# Mutations in a minibinder against a ricin B lectin domain protein

The target was a ricin B lectin domain-containing protein from Actinomycetes.

Target sequence: MGLANNGSTANGTQLVLWDCHLHPDQWWYKGDDGVSLRSYASGYPNGKCVGLANNGSTANGTRLVLWDCHLHPDQWWRMQDLGDGTFALASGAGQNKCVGLANNGSTANGTPLVLWDCHYHPDQRWFTRS

Starting binder: QTLAERLMDRLITLMHILMAMRKAGIVSREQSQRYGQQIADFAFEVLEYAGNERKLRKIQRRIERLGREFARLIAAA

Predicted starting complex, target first:
């Protein structure tokens, strides 16, 4: 996953699907809290956090955005091992809500990441590359 | 305010305390990450059992035990 607006780290920048490239806007690390996802492009170890738009809404279709870290459940993420080398990203702010792809699961570059009821289909399955 | 909502507020408070303990050097990075994962795991349980007061009260006692552990760590620093 990467950052919209040419890799901007401004608050409110949407997370989007993009072809993998070796640039900091696609590099993520776990915060000292053990549960935040932080952008290397926004700094290390005190980078900004992946959160939920619309004041932390958990409604289906809510966009994932980069924002200053505020230690609230809308910035808490669980990596759920799915047993096949992939994982789901579950929100700490809403019951049974996972990160997926907008536009009916489109894999086109620039497709926004959204929160949705967990269904664990391919658009909700993630893996890491090293 | 419901019991589930009060427990979520308590978990947010514990996360702030944890980060303060991390900044003060009371816990290592590895310890803070493990405690933070416990706090979030409680959040997932509270969300799952919202509306079930009996199960939420069991979760509440476990959250209170974590709070006492933080108090012990602060007192020992």
């Amino acid at each position: 996953m990467g950052l919209a607006n040419n890799g901007s780290t401004a608050n409110g920048t949407q997370l989007v699907l993009w072809d993998c490239h070796l640039h900091p806007d696609q590099w993520w690390y776990k915060g000292d809290d053990g549960v935040s996802l932080r952008s290397y492009a926004s700094g290390y170890p005190n980078g900004k956090c992946v959160g939920l738009a619309n004041n932390g809404s958990t409604a289906n279709g809510t966009r994932l955005v980069l924002w200053d870290c505020h230690l609230h459940p809308d910035q808490w993420w669980r990596m759920q091992d799915l047993g096949d080398g992939t994982f789901a990203l579950a929100s700490g702010a809403g019951q049974n809500k996972c990160v997926g792809l907008a536009n009916n699961g489109s894999t086109a570059n620039g497709t926004p990441l959204v929160l949705w009821d967990c269904h664990y289909h391919p658009d909700q399955r993630w893996f890491t590359r090293s | 305010q419901t019991l589930a909502e009060r427990l979520m507020d308590r978990l947010i408070t514990l996360m702030h305390i944890l980060m303060a303990m991390r900044k003060a050097g009371i816990v290592s990075r590895e310890q803070s990450q493990r405690y933070g994962q416990q706090i979030a795991d409680f959040a997932f349980e509270v969300l799952e059992y919202a509306g079930n007061e009996r199960k939420l009260r069991k979760i509440q006692r476990r959250i209170e035990r974590l709070g006492r552990e933080f108090a012990r760590l602060i007192a020992a620093a």

All structures and binding outcomes described here were predicted by computation, not measured.

## 1. Position 12

Once I to T at position 12 was introduced, the predicted interaction with the target strengthened. In the binder's first helix, I12 had lain against target H72 and P73, whereas T12 touched only H72. A smaller, more polar side chain may have suited this loop, although the contacts alone did not explain the gain. This design became the baseline.

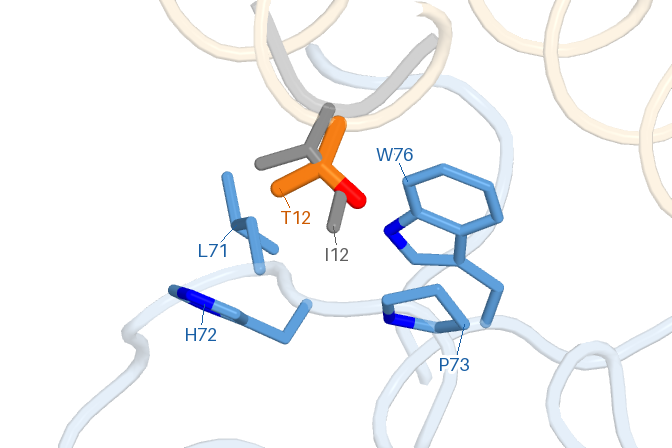
I to T at position 12 near target L71, H72, P73 and W76, with the old side chain gray, the new one orange and target residues blue, as in all close-ups. Throughout, dashed lines are the polar contacts of just the one model drawn; the discussion ignores those that don't recur across predictions.

## 2. Position 73

The effect of L to I at position 73 on predicted binding was neutral. Neither isomer made steady contact with the target from this site in the third helix. The baseline was unchanged.

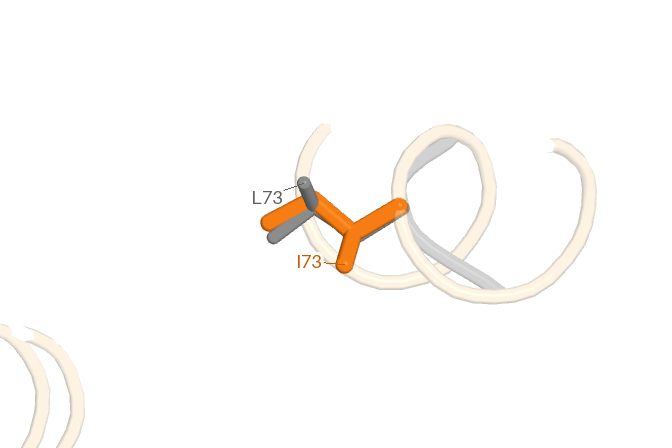
L to I at position 73, with no target residue close enough to draw.

## 3. Positions 53 and 73

With E to R at position 53 and L to I at position 73, predicted affinity fell sharply. The binder could no longer be placed reliably. As the second mutation had been neutral alone, the charge reversal was the likelier cause, though E53, also in the third helix, had no steady target contact to lose. The pair was dropped.

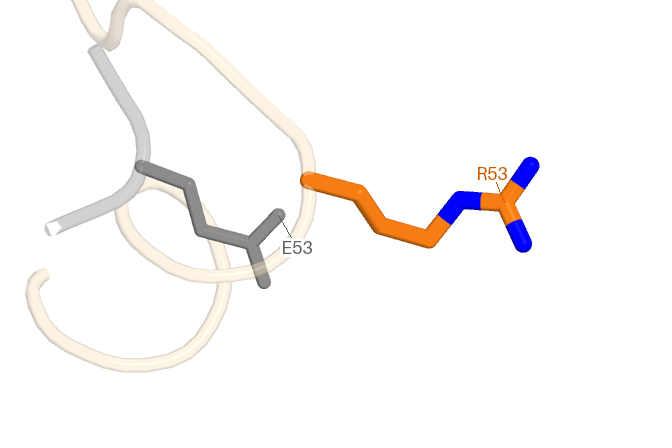
E to R at position 53, overlaid on the earlier pose, with no target residue in range.

## 4. Position 9

The main point about D to E at position 9 was that it left the modelled interaction about the same. This first-helix residue kept its charge and formed no lasting target contact at either length. The baseline stood.

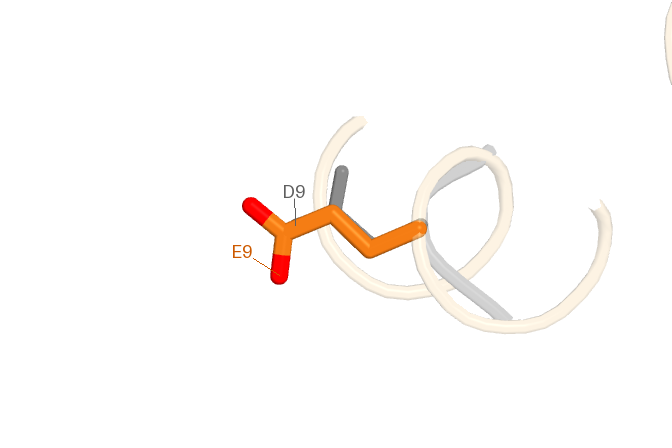
D to E at position 9, with no target residue near enough to show.

## 5. Positions 19 and 29

Once M to L at position 19 and R to K at position 29 were introduced, the predicted interaction weakened greatly. Binder M19 had reached target D32, D33 and L71, but the branched leucine reached only L71. In the second helix, K29 still touched target D32 but lacked the salt bridge made by R29. Either loss could have mattered, and neither mutation was kept.

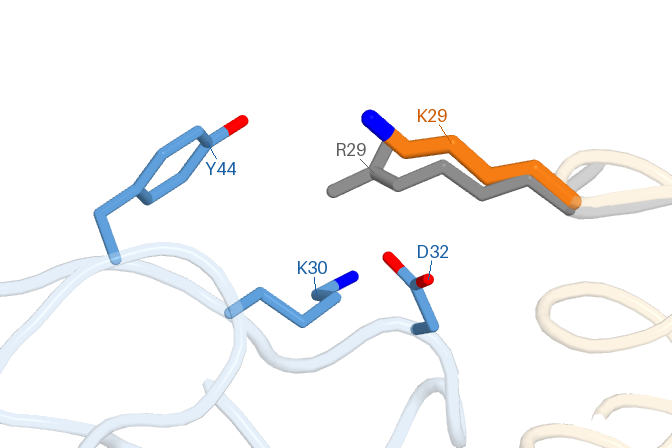
R to K at position 29, with target K30, D32 and Y44.

## 6. Position 36

The effect of G to A at position 36 on predicted binding was strongly detrimental. Binder G36, in the second helix, had only grazed target D33 and V35, yet adding a methyl group left no dependable model of the complex. The helix probably passed too close to the target loop to admit a side chain. Glycine was retained.

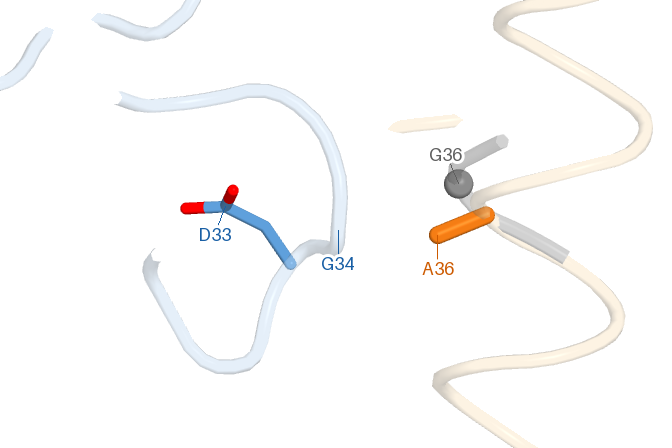
G to A at position 36, beside target D33 and G34.

## 7. Positions 12 and 48

Given T to V at position 12 and E to M at position 48, expected affinity decreased steeply. Binder V12 touched target P73 and W76 as well as H72, while M48, like the glutamate, merely brushed target Q95. Meanwhile, binder F44 lost its packing against target A90, S91 and G92. Extra contact near the first helix may have come at the second helix's expense, but the mutations were not separated. Both were discarded.

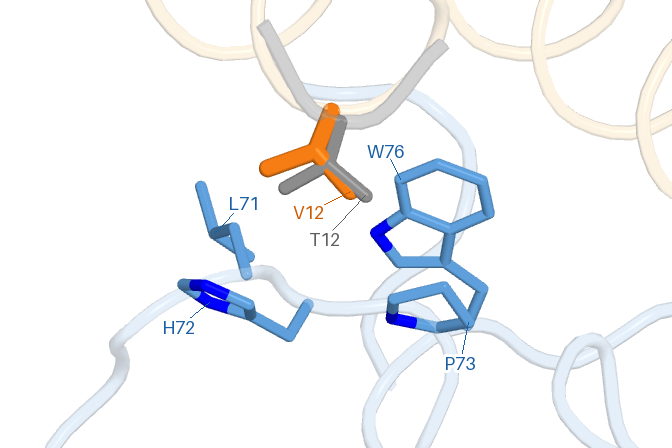
T to V at position 12, with target L71, H72, P73 and W76.

## 8. Positions 11 and 48

What mattered about L to F at position 11 with E to D at position 48 was that the pair weakened the predicted interaction. Binder F11 rested on target W76, as the leucine had, and D48 gained a hydrogen bond to target Q95. These contacts did not account for the decline, and the baseline was kept.

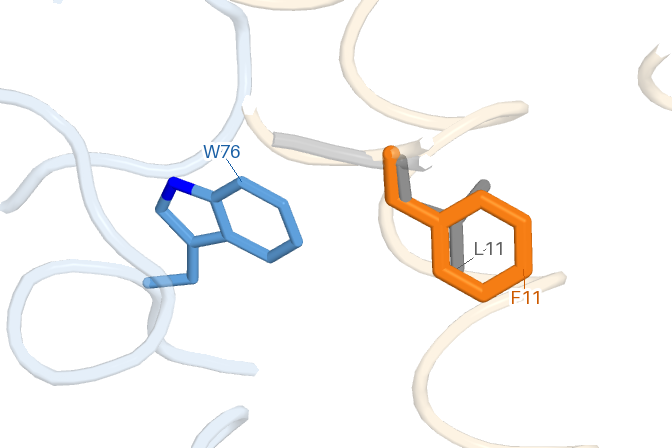
L to F at position 11, next to target W76.

## 9. Position 32

Once S to R at position 32 was introduced, the modelled interaction weakened substantially. The binder's serine, in the second helix, had hydrogen-bonded to the backbone of target D32. Arginine formed a salt bridge with that residue instead, but binder Q33 lost its hydrogen bond to the backbone of target G31, and binder Q33 and Q37 both left target G34. The long side chain apparently disturbed the fit along this loop despite its complementary charge. It was not adopted.

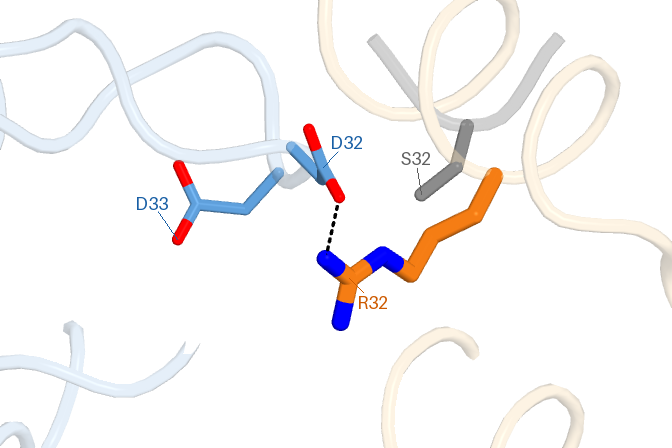
S to R at position 32, with target D32 and D33.

## 10. Position 48

The effect of E to D at position 48 alone on computed binding was neutral. Both acids made only glancing contact with target Q95. This pointed to the bulkier F11 as the probable liability in round 8. The baseline did not change.

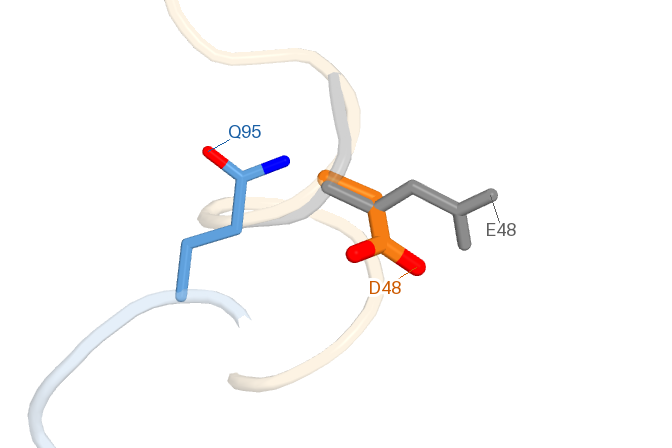
E to D at position 48, near target Q95.

## 11. Positions 22 and 44

With R to Y at position 22 and F to Y at position 44, predicted affinity dropped severely. No reliable bound arrangement emerged. Tyrosine could not reproduce the salt bridge from binder R22 to target D32, and at position 44 it added a hydroxyl to a ring that had nestled against target R78, A90, S91 and G92. Either could have been responsible, and both were set aside.

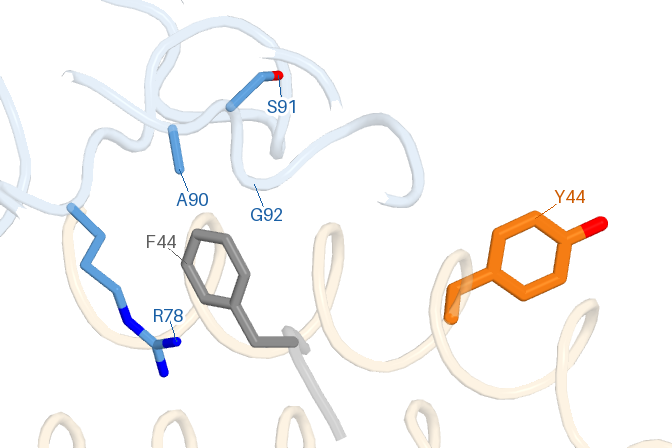
F to Y at position 44, overlaid on the earlier pose, with target R78, A90, S91 and G92.

## 12. Positions 32 and 36

The notable thing about S to Y at position 32 with G to K at position 36 was that it greatly weakened the predicted interaction. The binder's placement became uncertain. Two small residues facing the target loop around D32 and D33 had become large ones, so crowding was a plausible cause, consistent with rounds 6 and 9. The baseline remained.

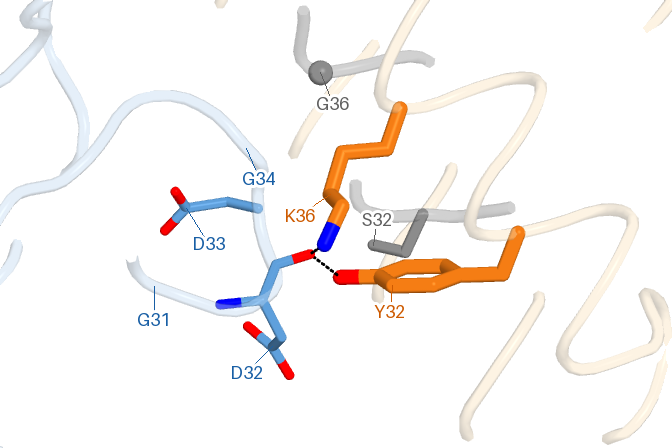
S to Y at position 32 and G to K at position 36, with target G31, D32, D33 and G34.

## 13. Position 16

Once H to A at position 16 was introduced, the predicted interaction weakened. In the baseline, this first-helix histidine hydrogen-bonded to the backbone of target H70. Alanine could not make that bond and had no steady contact in its place, which probably explained the loss. Histidine was kept.

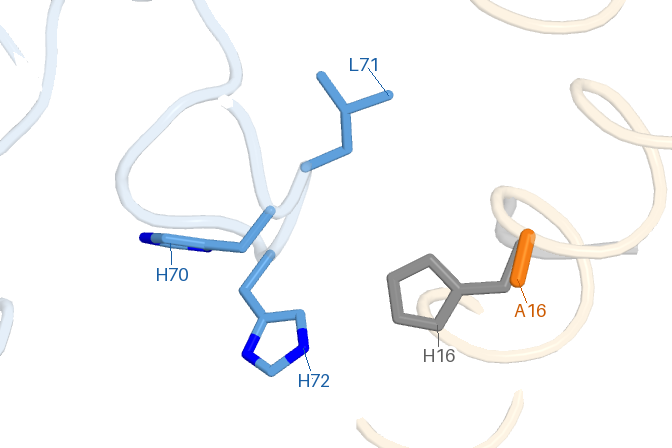
H to A at position 16, with target H70, L71 and H72.

## 14. Position 32

The effect of S to L at position 32 on predicted binding was detrimental. Leucine lay against target D32 and D33 but gave up the serine's backbone hydrogen bond. Despite some new contacts elsewhere, binder R22 lost its salt bridge to target D32, and binder Q33 again lost its bond to target G31. As with arginine, added bulk seemed to disrupt the polar network. Serine stayed.

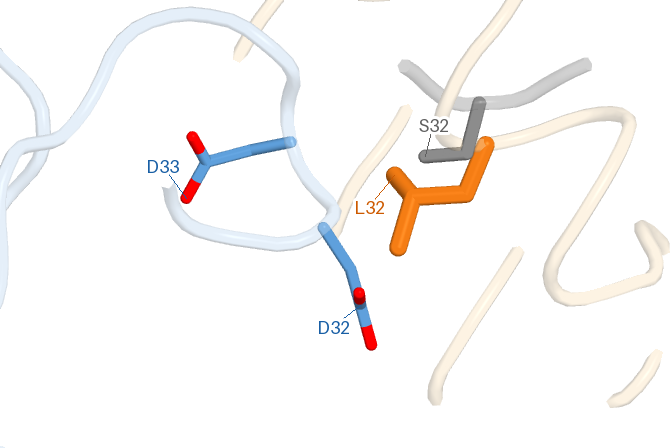
S to L at position 32, beside target D32 and D33.

## 15. Positions 32 and 43

Given S to L at position 32 and A to E at position 43, expected affinity decreased drastically. Leucine alone had cost less and still allowed a defined complex, whereas the pair did not. Binder A43 had sat against target W76, where a larger, charged side chain was probably hard to bury. The pair was not carried forward.

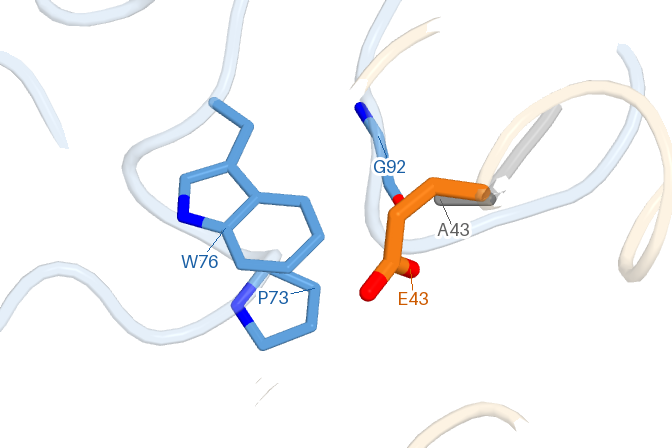
A to E at position 43, overlaid on the earlier pose, with target P73, W76 and G92.

## 16. Positions 37 and 40

The key point about Q to E at position 37 with A to L at position 40 was that it strengthened the predicted interaction. Both sites lay in the binder's second helix. Binder Q37 had touched target G34, whereas E37 formed a salt bridge with target K30. Binder A40 had reached only target V35, but L40 extended to W76 and R78 as well. Charge pairing and fuller hydrophobic packing could each have helped, but neither was tested alone. This design became the baseline.

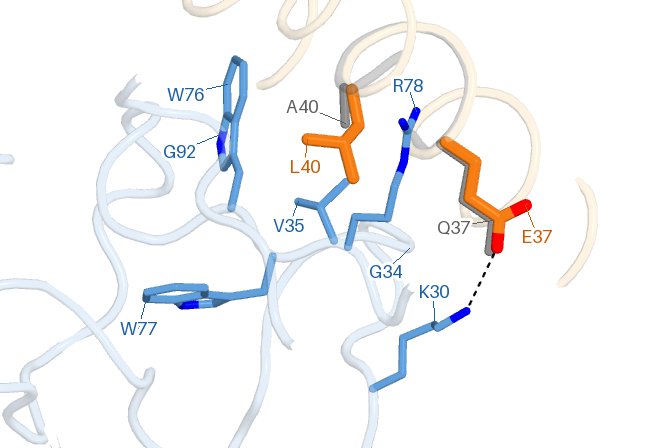
Q to E at position 37 and A to L at position 40, with target residues including K30, V35, W76 and R78.

## 17. Position 30

Once E to R at position 30 was introduced, the predicted interaction weakened greatly. Neither side chain at this second-helix site contacted the target steadily, although binder M15 lost its packing on target L71. The contacts did little to explain so large a decline. The mutation was not kept.

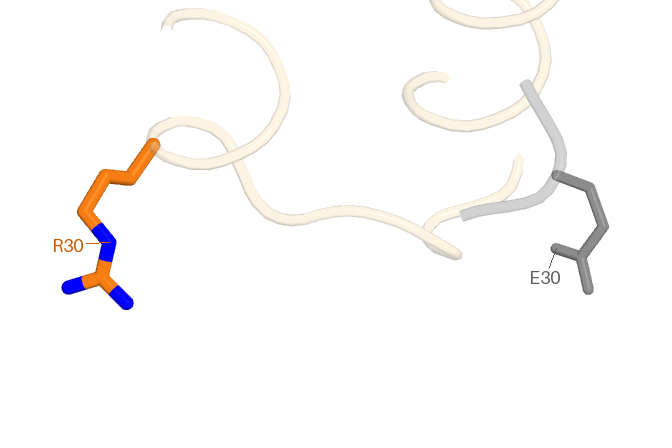
E to R at position 30, with the old binder overlaid on the new pose and no target residue in range.

## The resulting design and the target's preferences

The best design came from round 16 and carried I to T at position 12, Q to E at position 37 and A to L at position 40. It was predicted to bind far better than the starting binder, with a confidently modelled interface.

Final binder: QTLAERLMDRLTTLMHILMAMRKAGIVSREQSQRYGEQILDFAFEVLEYAGNERKLRKIQRRIERLGREFARLIAAA

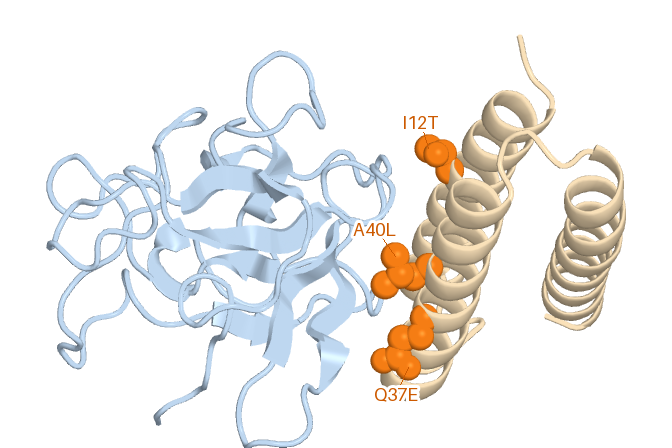
The final complex, with the target pale blue, the binder pale orange and side chains that differ from the start as orange spheres.

The predictions favored two helices combining hydrophobic packing with specific polar contacts. Binder L11, M15, I39, L40 and A43 surrounded target W76, while M15 and M19 covered target D33 and L71. Binder F44 and L47 lay along the target stretch from A90 to Q95. Beside target H72, the predictions preferred threonine to isoleucine at binder position 12.

Charges in the favored design were matched: binder R22 and R29 to target D32, binder E37 to target K30, and binder D41 to target R78. Binder H16, S32 and Q33 supplied hydrogen bonds to the target backbone.

The predictions favored keeping serine at binder position 32 and glycine at 36, and probably leucine at 11 and alanine at 43. They argued against added bulk at these sites and against reversing the charge of binder E30 or, probably, E53, even though neither held a steady target contact. New contacts offered no predicted advantage when they came at the cost of the hydrogen bonds around target G31 and D32.